Biochemist: The target is ribonuclease VapC from Actinomycetota.

Target sequence: MVEAQRAIADTSIFIGLEAQRYDSSLFEAYEWGVSVITLGELRLGVINARDPESAARRLSTYQLAQRFEPIGIDEMVSETWALLVSRLRAAGRKAPINASWIAATALAHEIPVVTQDADYDHMPGLQVIRL

Starting minibinder sequence: QKLSEKRRRAIASALNRFFDNGEPNDARRYVRILLELRPGLPGEDTVRFLREFLRERRRRFRRERRRRGRRGSRLDREVDRAFDEMDEELRRR

Predicted structure:
């Protein structure tokens, strides 16, 4: 009777996926979401592709990400973001813009972020699963 | 002013992969992206190449469908719709 736990895959998971093909049970263990910020970042990469080969690769990555449940930014996420950024600044730590929005999304929904990026390691209250 | 042979092969390979994987909507999206690339591809030659490629690919699809008979009708409709949409997109250019 256990429903899969929700998790958010951040942008780094999708960008690195083709080179690091691991069909791990991890991807099947979670009900996967993706922040609208990540979808925007991946879409920007498609738009900025400089040649047909990279355009095809980036489009495939973007389409894969679209198969995950999109999670938007509502008022709860915005309030969570403001608290997160305030705490990071008070501690003298960087608040990278897109990572902070993704982290705030995860915090507001009380789910972990799965990532290959170190930007999340010092975000207060955030459960981080590094791959 | 001509689309290079290397780029023609790369585009053809990508389009064939999308169709062979049963992803005709990815093929359609890829065509749209090619027409919007920055820096741009040679405009008229790229459209001409895409029209010729897609026409031949559609003929191949129809031959393969006839060999299968009546199976796969939902995907077949999606493929036909994607070809129609790509034809319309190219006609506007």
């Amino acid at each position: 009777m256990v429903e899969a736990q929700r998790a958010i895959a951040d942008t780094s998971i999708f960008i690195g996926l083709e080179a690091q093909r691991y069909d791990s049970s991890l991807f099947e263990a979670y009900e996967w979401g993706v922040s609208v910020i990540t979808l925007g970042e991946l879409r920007l990469g498609v738009i900025n592709a400089r040649d047909p080969e990279s355009a095809a690769r980036r489009l495939s990555t973007y389409q894969l990400a679209q198969r995950f449940e999109p999670i938007g930014i509502d008022e709860m996420v915005s309030e969570t973001w403001a608290l997160l950024v305030s705490r990071l600044r008070a501690a003298g730590r960087k608040a990278p813009i897109n990572a902070s929005w993704i982290a705030a999304t995860a915090l507001a929904h009380e789910i972990p972020v799965v990532t290959q990026d170190a930007d999340y390691d010092h975000m207060p209250g955030l459960q981080v699963i590094r791959l | 002013q001509k689309l290079s042979e290397k780029r023609r092969r790369a585009i053809a390979s990508a389009l064939n992969r999308f169709f062979d994987n049963g992803e005709p909507n990815d093929a359609r999206r890829y065509v749209r992206i090619l027409l919007e690339l920055r820096p741009g591809l040679p405009g008229e030659d790229t459209v001409r190449f895409l029209r010729e490629f897609l026409r031949e690919r559609r003929r191949r699809f129809r031959r393969e469908r006839r060999r299968r008979g009546r199976r796969g009708s939902r995907l077949d409709r999606e493929v036909d719709r994607a070809f129609d949409e790509m034809d319309e997109e190219l006609r506007r250019r």

Structural biologist: Every structure and outcome here is predicted, and none is measured.

Biochemist: What happens when the binder's arginine 7 goes to aspartate and leucine 34 to isoleucine?

Structural biologist: Predicted binding is greatly improved, and this variant becomes the running best. Position 7 in helix 1 and position 34 in helix 2 rest against the target's Pro52 both before and after. Elsewhere, binder Phe18 and Tyr30 gain contact with target Leu59, while binder Glu23 loses its salt bridge to target Arg67. The binder may be settling into a better fit, but neither substitution can be credited alone.

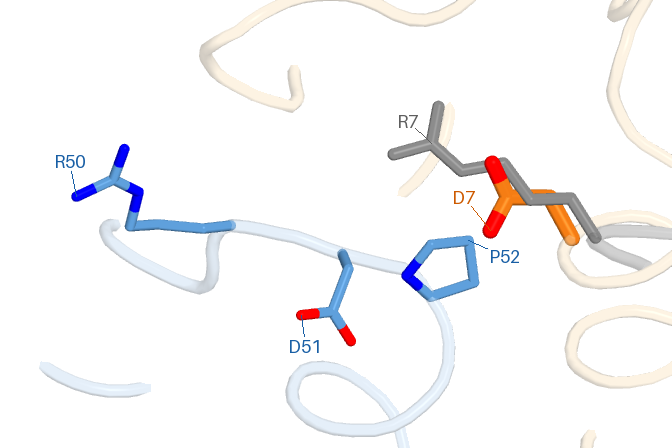
Arginine 7 to aspartate beside target Arg50, Asp51 and Pro52, with the old side chain gray, the new one orange and target residues blue. The close-ups each come from a single predicted structure, whose polar contacts are dashed; the description keeps to bonds found in a majority of the models.

Biochemist: On that background, what about alanine 10 to arginine with proline 39 to glutamine?

Structural biologist: The variant scores far below the running best and is dropped. Binder Ala10, in helix 1, lies against target Pro52 and Glu53, and the loop residue Pro39 grazes target Arg50. The variant has no reliable placement on the target. Arginine may be too long for alanine's space, or losing proline may loosen the loop.

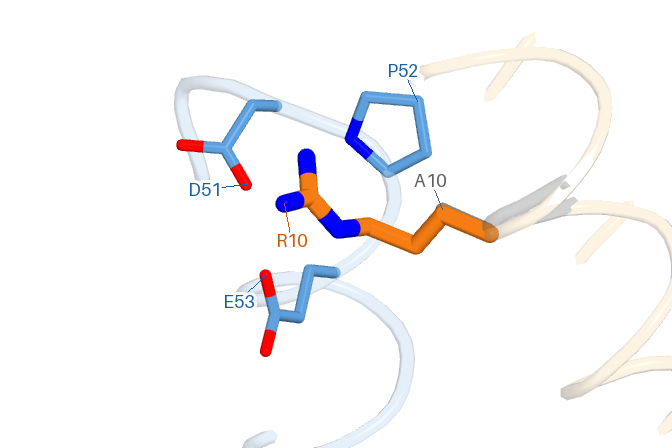
Alanine 10 to arginine, overlaid on the earlier design's pose, near target Asp51, Pro52 and Glu53.

Biochemist: And isoleucine 33 to valine with proline 39 to lysine?

Structural biologist: Predicted affinity decreases sharply, so neither is kept. Binder Ile33 reaches from helix 2 to the hydrophobic Val46 and Leu59 of the target, whereas the variant's position is uncertain. Valine is a carbon shorter and might cover that patch poorly, but the loop proline is lost here too, so the cause stays open.

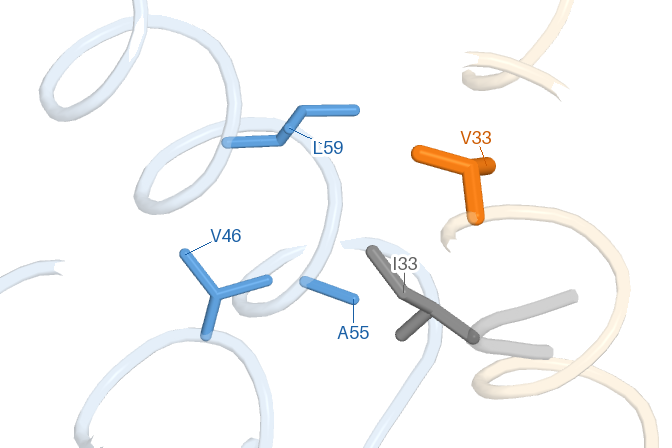
Isoleucine 33 to valine, overlaid on the earlier design's pose, near target Val46, Ala55 and Leu59.

Biochemist: How does aspartate 26 to glutamate with tyrosine 30 to alanine fare?

Structural biologist: The calculation strongly disfavors it, and the running best stands. Both positions are in helix 2. Binder Asp26 hydrogen-bonds to target Gln63, while Tyr30 covers the target's Ala55, Ala56 and Leu59 and hydrogen-bonds to its Pro52 backbone. No dependable complex emerges for the variant. Removing so large a ring probably leaves a gap, though the glutamate may contribute.

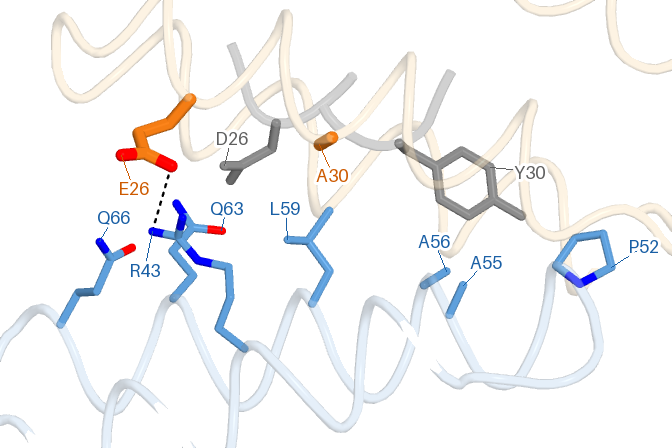
Tyrosine 30 to alanine and aspartate 26 to glutamate, with target residues including Pro52, Ala55, Ala56, Leu59 and Gln63.

Biochemist: What does arginine 29 to tyrosine do alone?

Structural biologist: Predicted binding is essentially unchanged, so arginine stays. In this background binder Arg29, in helix 2, has no lasting contact with the target, and tyrosine only brushes target Leu59. Such a light touch apparently adds little.

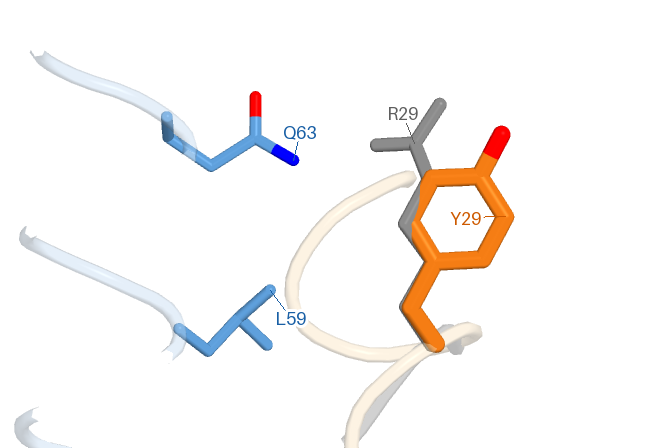
Arginine 29 to tyrosine near target Leu59 and Gln63.

Biochemist: What about arginine 17 to phenylalanine with arginine 29 to tryptophan?

Structural biologist: The modelled interaction gets weaker, and the pair is set aside. In helix 1, position 17 trades a glancing contact with target Ala56 for one with Ser60. Binder Trp29 now leans on target Arg43. These contacts don't explain the decline, although replacing charged surface residues with poorly buried rings could be costly.

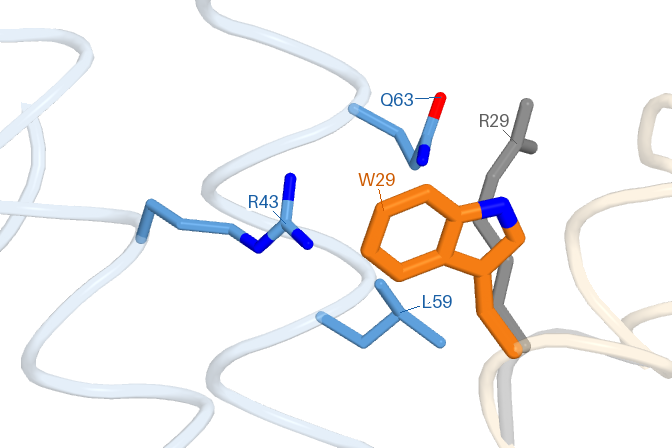
Arginine 29 to tryptophan near target Arg43, Leu59 and Gln63.

Biochemist: And aspartate 26 to isoleucine by itself?

Structural biologist: Predicted affinity increases, making this the running best. Binder Ile26 gives up aspartate's hydrogen bond to target Gln63, but still lies against that residue and also reaches target Leu59. The gain could come from the added packing or from removing a charge beside a hydrophobic patch, since a carboxylate is costly to take out of water.

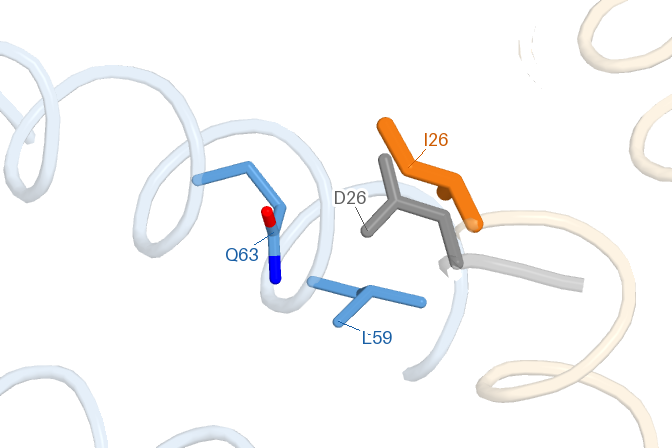
Aspartate 26 to isoleucine near target Leu59 and Gln63.

Biochemist: From there, what about isoleucine 26 to glutamine with tyrosine 30 to valine?

Structural biologist: Predicted binding is greatly reduced, so Ile26 and Tyr30 remain. These binder residues together cover the target from Pro52 through Leu59 to Gln63, and without them the binder cannot be placed with confidence. Valine is hydrophobic but presumably too short to replace the ring, though its effect can't be separated from glutamine's.

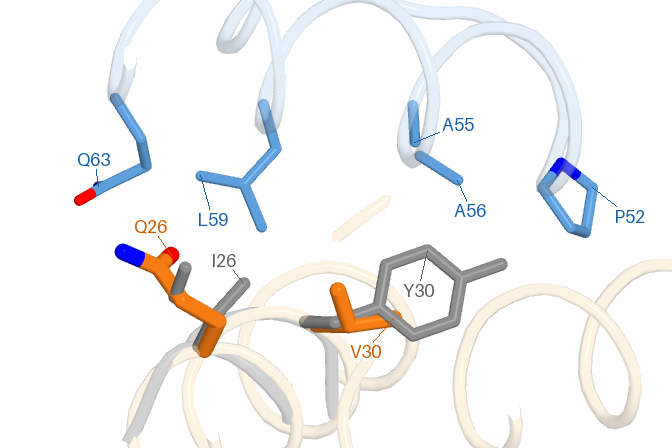
Tyrosine 30 to valine and isoleucine 26 to glutamine, overlaid on the earlier design's pose, near target Pro52, Ala55, Ala56, Leu59 and Gln63.

Biochemist: How about alanine 10 to threonine with leucine 41 to isoleucine?

Structural biologist: That scores below the running best and isn't kept. Binder Thr10 meets target Pro52 and Glu53 just as alanine does, but in the loop, Ile41 loses leucine's contact with Pro52. That loss may matter, as may threonine's branched side chain, which suits a helix less well than alanine's methyl group.

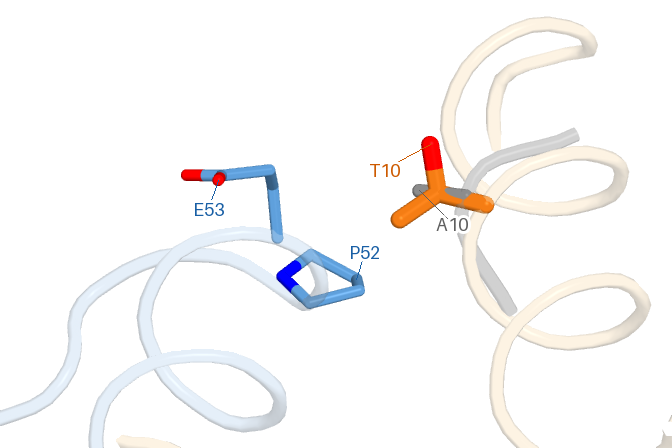
Alanine 10 to threonine near target Pro52 and Glu53.

Biochemist: What follows from isoleucine 26 to serine with leucine 41 to phenylalanine?

Structural biologist: Predicted affinity holds about level, and the running best stays. Binder Ser26 replaces packing against target Leu59 and Gln63 with a hydrogen bond to Gln63, and Phe41 keeps the contact with target Pro52. Binder Arg38 now lies against target Arg50 and hydrogen-bonds to its backbone, while binder Tyr30 slips off Leu59. The gains and losses may cancel.

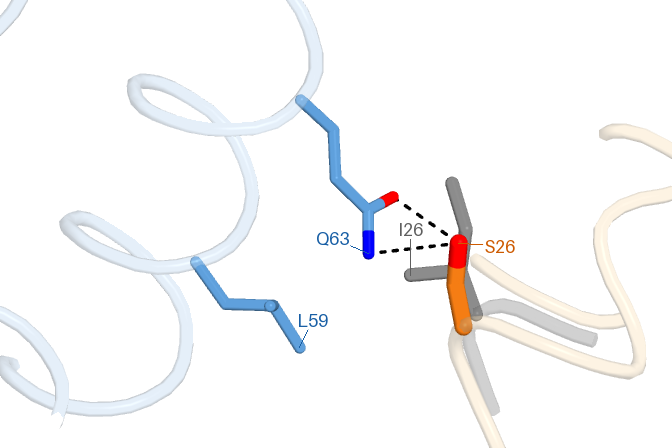
Isoleucine 26 to serine near target Leu59 and Gln63.

Biochemist: And tyrosine 30 to phenylalanine alone?

Structural biologist: The two score about the same, so tyrosine is retained. Lacking the hydroxyl, binder Phe30 loses the hydrogen bond to the backbone of target Pro52, yet still covers the target's Ala55, Ala56 and Leu59. Alongside the variants carrying alanine or valine here, this suggests that the ring matters more than the hydrogen bond.

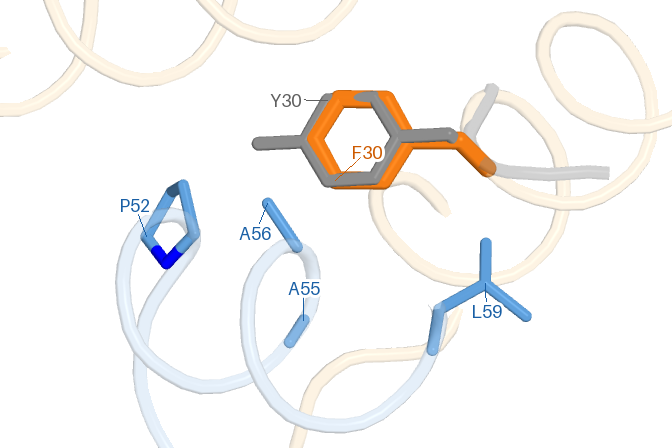
Tyrosine 30 to phenylalanine near target Pro52, Ala55, Ala56 and Leu59.

Biochemist: What about asparagine 21 to arginine with isoleucine 26 to threonine?

Structural biologist: Predicted binding is about unchanged, and neither is carried forward. In helix 1, binder Arg21 skims target Ser60, where asparagine has no stable contact. Binder Thr26 keeps target Leu59 but lets go of Gln63. Since serine and threonine are both tolerated, albeit in pairs, the earlier gain at 26 may owe more to losing aspartate than to adding hydrophobic bulk.

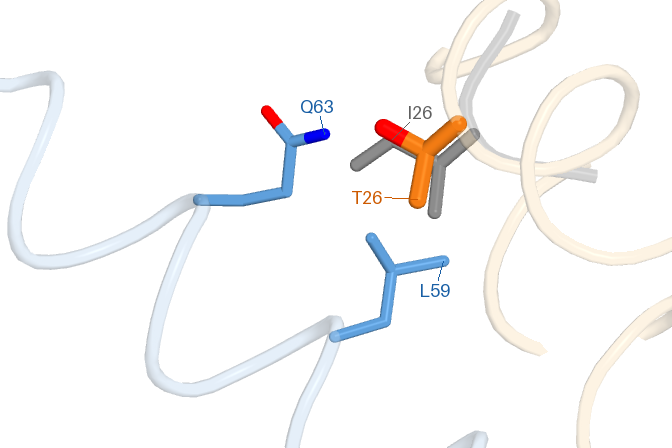
Isoleucine 26 to threonine near target Leu59 and Gln63.

Biochemist: How does isoleucine 34 to glutamine with leucine 37 to valine compare?

Structural biologist: The modelled interaction gets much weaker, and the variant is dropped. Binder Ile34 sits on target Pro52, and the loop residue Leu37 spans target Ala49, Asp51 and Pro52. The variant has no well-defined bound position. Making one side chain polar and the other shorter plausibly strips away hydrophobic cover from the proline ring.

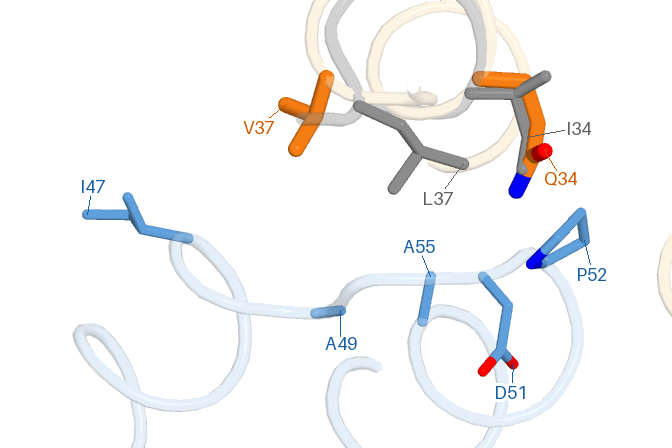
Leucine 37 to valine and isoleucine 34 to glutamine, overlaid on the earlier design's pose, near target Ile47, Ala49, Asp51, Pro52 and Ala55.

Biochemist: And phenylalanine 18 to histidine with arginine 29 to tyrosine?

Structural biologist: The calculation has no clear preference, so the running best holds. Position 18, in helix 1, shifts from faint contact with target Ala56 and Ser60 to faint contact with Leu59 and Gln63. Binder Arg29 hydrogen-bonds to target Gln63 in this background, whereas Tyr29 bonds to target Arg43 and rests on Leu59. Binder Ile33 loses Leu59, so this looks like an even exchange.

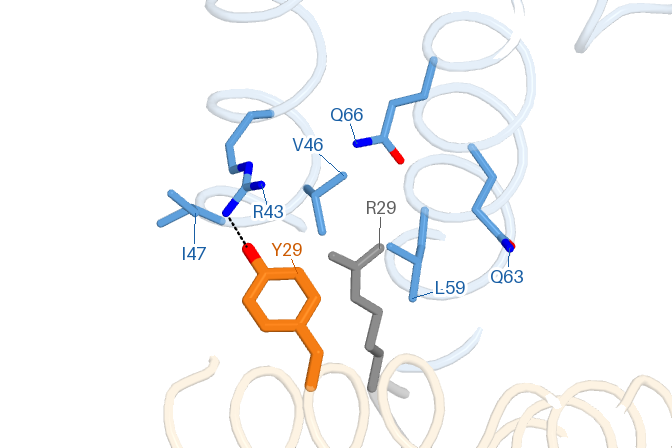
Arginine 29 to tyrosine, with target residues including Arg43, Leu59 and Gln63.

Biochemist: What about aspartate 7 to glutamine with isoleucine 33 to tyrosine?

Structural biologist: Predicted affinity decreases steeply, and both are discarded. Binder Gln7 loses target Pro52, and Tyr33 keeps target Val46 but not Leu59. Binder Ala10 also leaves target Glu53, and Leu37 leaves target Ala49 and Asp51. New contacts from binder Phe18 to target Ala56 and binder Arg29 to target Leu59 evidently don't compensate. The bulky tyrosine may shift the binder, though glutamine could share the blame.

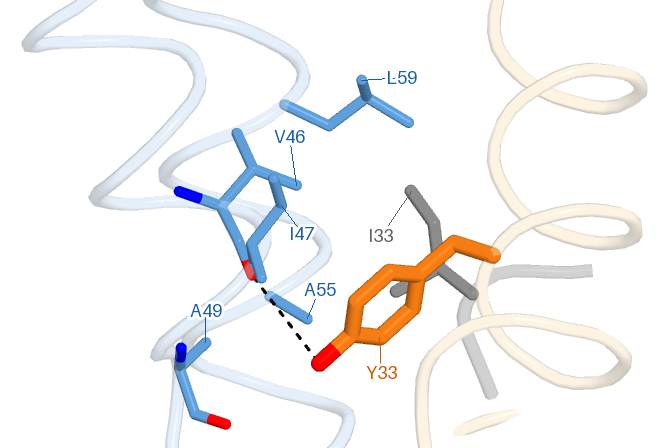
Isoleucine 33 to tyrosine near target Val46, Ile47, Ala49, Ala55 and Leu59.

Biochemist: What happens with isoleucine 26 to valine and arginine 29 to aspartate?

Structural biologist: Predicted binding is improved, and this becomes the running best. Binder Val26 preserves the packing against target Leu59 and Gln63. Binder Asp29 gives up arginine's hydrogen bond to Gln63, forms a salt bridge with target Arg43 and touches Leu59. Replacing a positive charge with a negative one near that arginine is a likely explanation, but no variant isolates it.

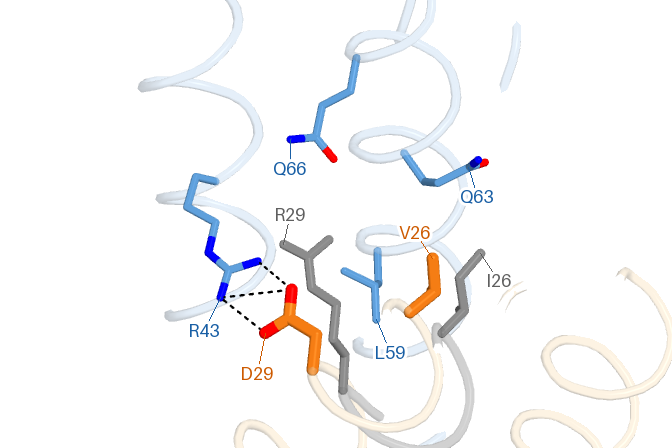
Isoleucine 26 to valine and arginine 29 to aspartate near target Arg43, Leu59, Gln63 and Gln66.

Biochemist: On that background, what about lysine 6 to aspartate with arginine 38 to tryptophan?

Structural biologist: It scores far below the running best and is rejected. Position 6, in helix 1, has no steady partner either way. In the binder's loop, Arg38 only grazes target Ala49 and Arg50, while Trp38 hydrogen-bonds to the Ala49 backbone and lies across target Ala49, Asp51, Pro52 and Ala55. However, binder Leu37 moves off Ala49, Asp51 and Pro52 onto target Ile47. Tryptophan seems to gain its contacts by displacing a better-suited neighbor.

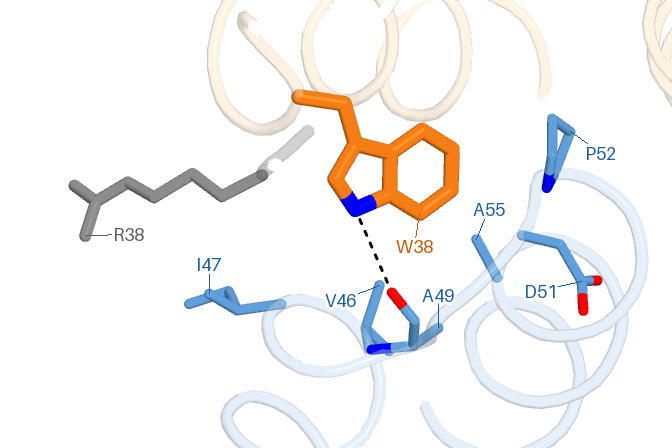
Arginine 38 to tryptophan, with the old binder overlaid on the new pose, near target residues including Ile47, Ala49, Asp51 and Pro52.

Biochemist: And phenylalanine 18 to glutamate with arginine 38 to tyrosine?

Structural biologist: This is heavily disfavored by the calculation, so neither is kept. Binder Phe18 rests on target Leu59 in the running best, but neither new side chain holds a contact. Binder Asp29 also loses Leu59, and Leu37 comes away from target Asp51 and Pro52. Thinner packing around both Leu59 and Pro52 could account for the drop.

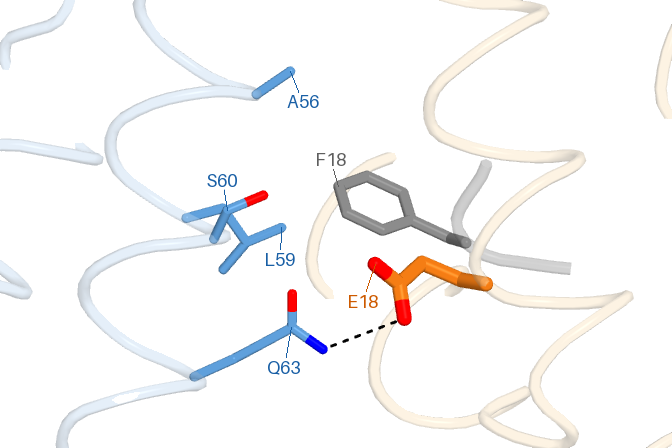
Phenylalanine 18 to glutamate near target Ala56, Leu59, Ser60 and Gln63.

Biochemist: How about leucine 37 to glutamate with leucine 75 to arginine?

Structural biologist: Predicted binding is reduced, and the running best stays. Binder Glu37 touches target Ile47 in place of Ala49, Asp51 and Pro52, perhaps because a carboxylate is unwelcome beside Asp51. Position 75, in helix 4, makes no steady target contact, though arginine there might disturb the binder's own fold.

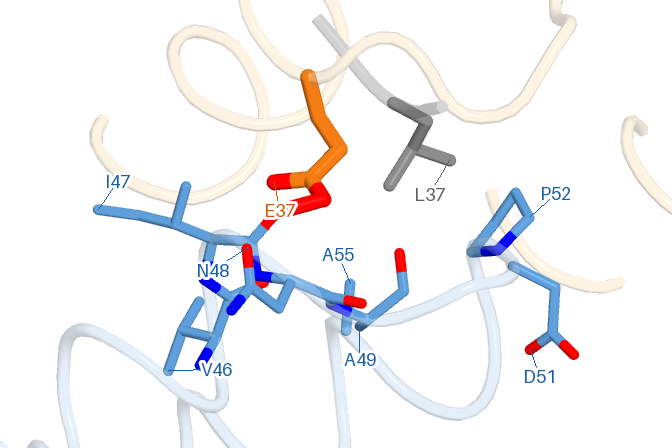
Leucine 37 to glutamate, with target residues including Ile47, Ala49, Asp51 and Pro52.

Biochemist: Which design ranks highest overall?

Structural biologist: It is the variant combining arginine 7 to aspartate, aspartate 26 to valine, arginine 29 to aspartate and leucine 34 to isoleucine. It scores far above the start, and its interface is predicted with confidence.

Final sequence: QKLSEKDRRAIASALNRFFDNGEPNVARDYVRIILELRPGLPGEDTVRFLREFLRERRRRFRRERRRRGRRGSRLDREVDRAFDEMDEELRRR

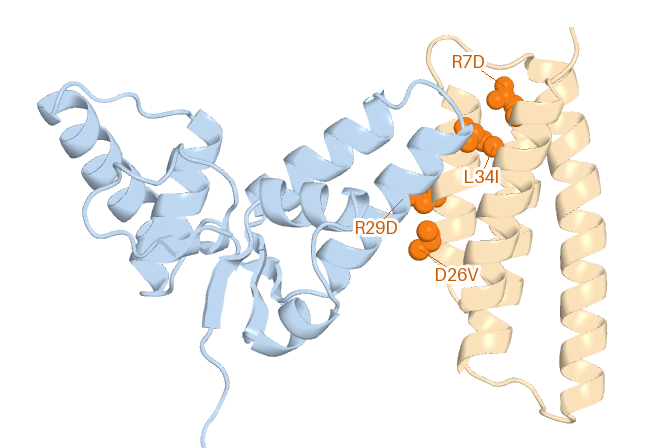
The whole final complex, with the target pale blue, the binder pale orange and side chains that differ from the start as orange spheres.

Biochemist: So what does this target want from a binder?

Structural biologist: The predictions favor close, largely hydrophobic cover of the target's Pro52 and Leu59. Binder Asp7, Ile11, Ile34, Leu37 and Leu41 surround the proline, with a small Ala10 against neighboring target Glu53. Binder Phe18, Val26 and Ile33 gather around Leu59, and Ile33 also reaches target Val46. Between these patches, the calculation favors an aromatic ring at binder position 30, either tyrosine or phenylalanine. At the edge, it favors a modest, uncharged side chain at 26 and, together with valine there, an aspartate at 29 facing target Arg43.

The predictions disfavor variants that remove the ring at 30, enlarge 10, resize 33, make 34 polar, shorten or charge 37, put an acid at 18, place a large aromatic at 38 or replace Pro39. Each of those cautions comes from paired substitutions, so individual blame is uncertain. Overall, they favor preserving the fit around the target's Pro52 and Leu59 over adding contacts that disturb it.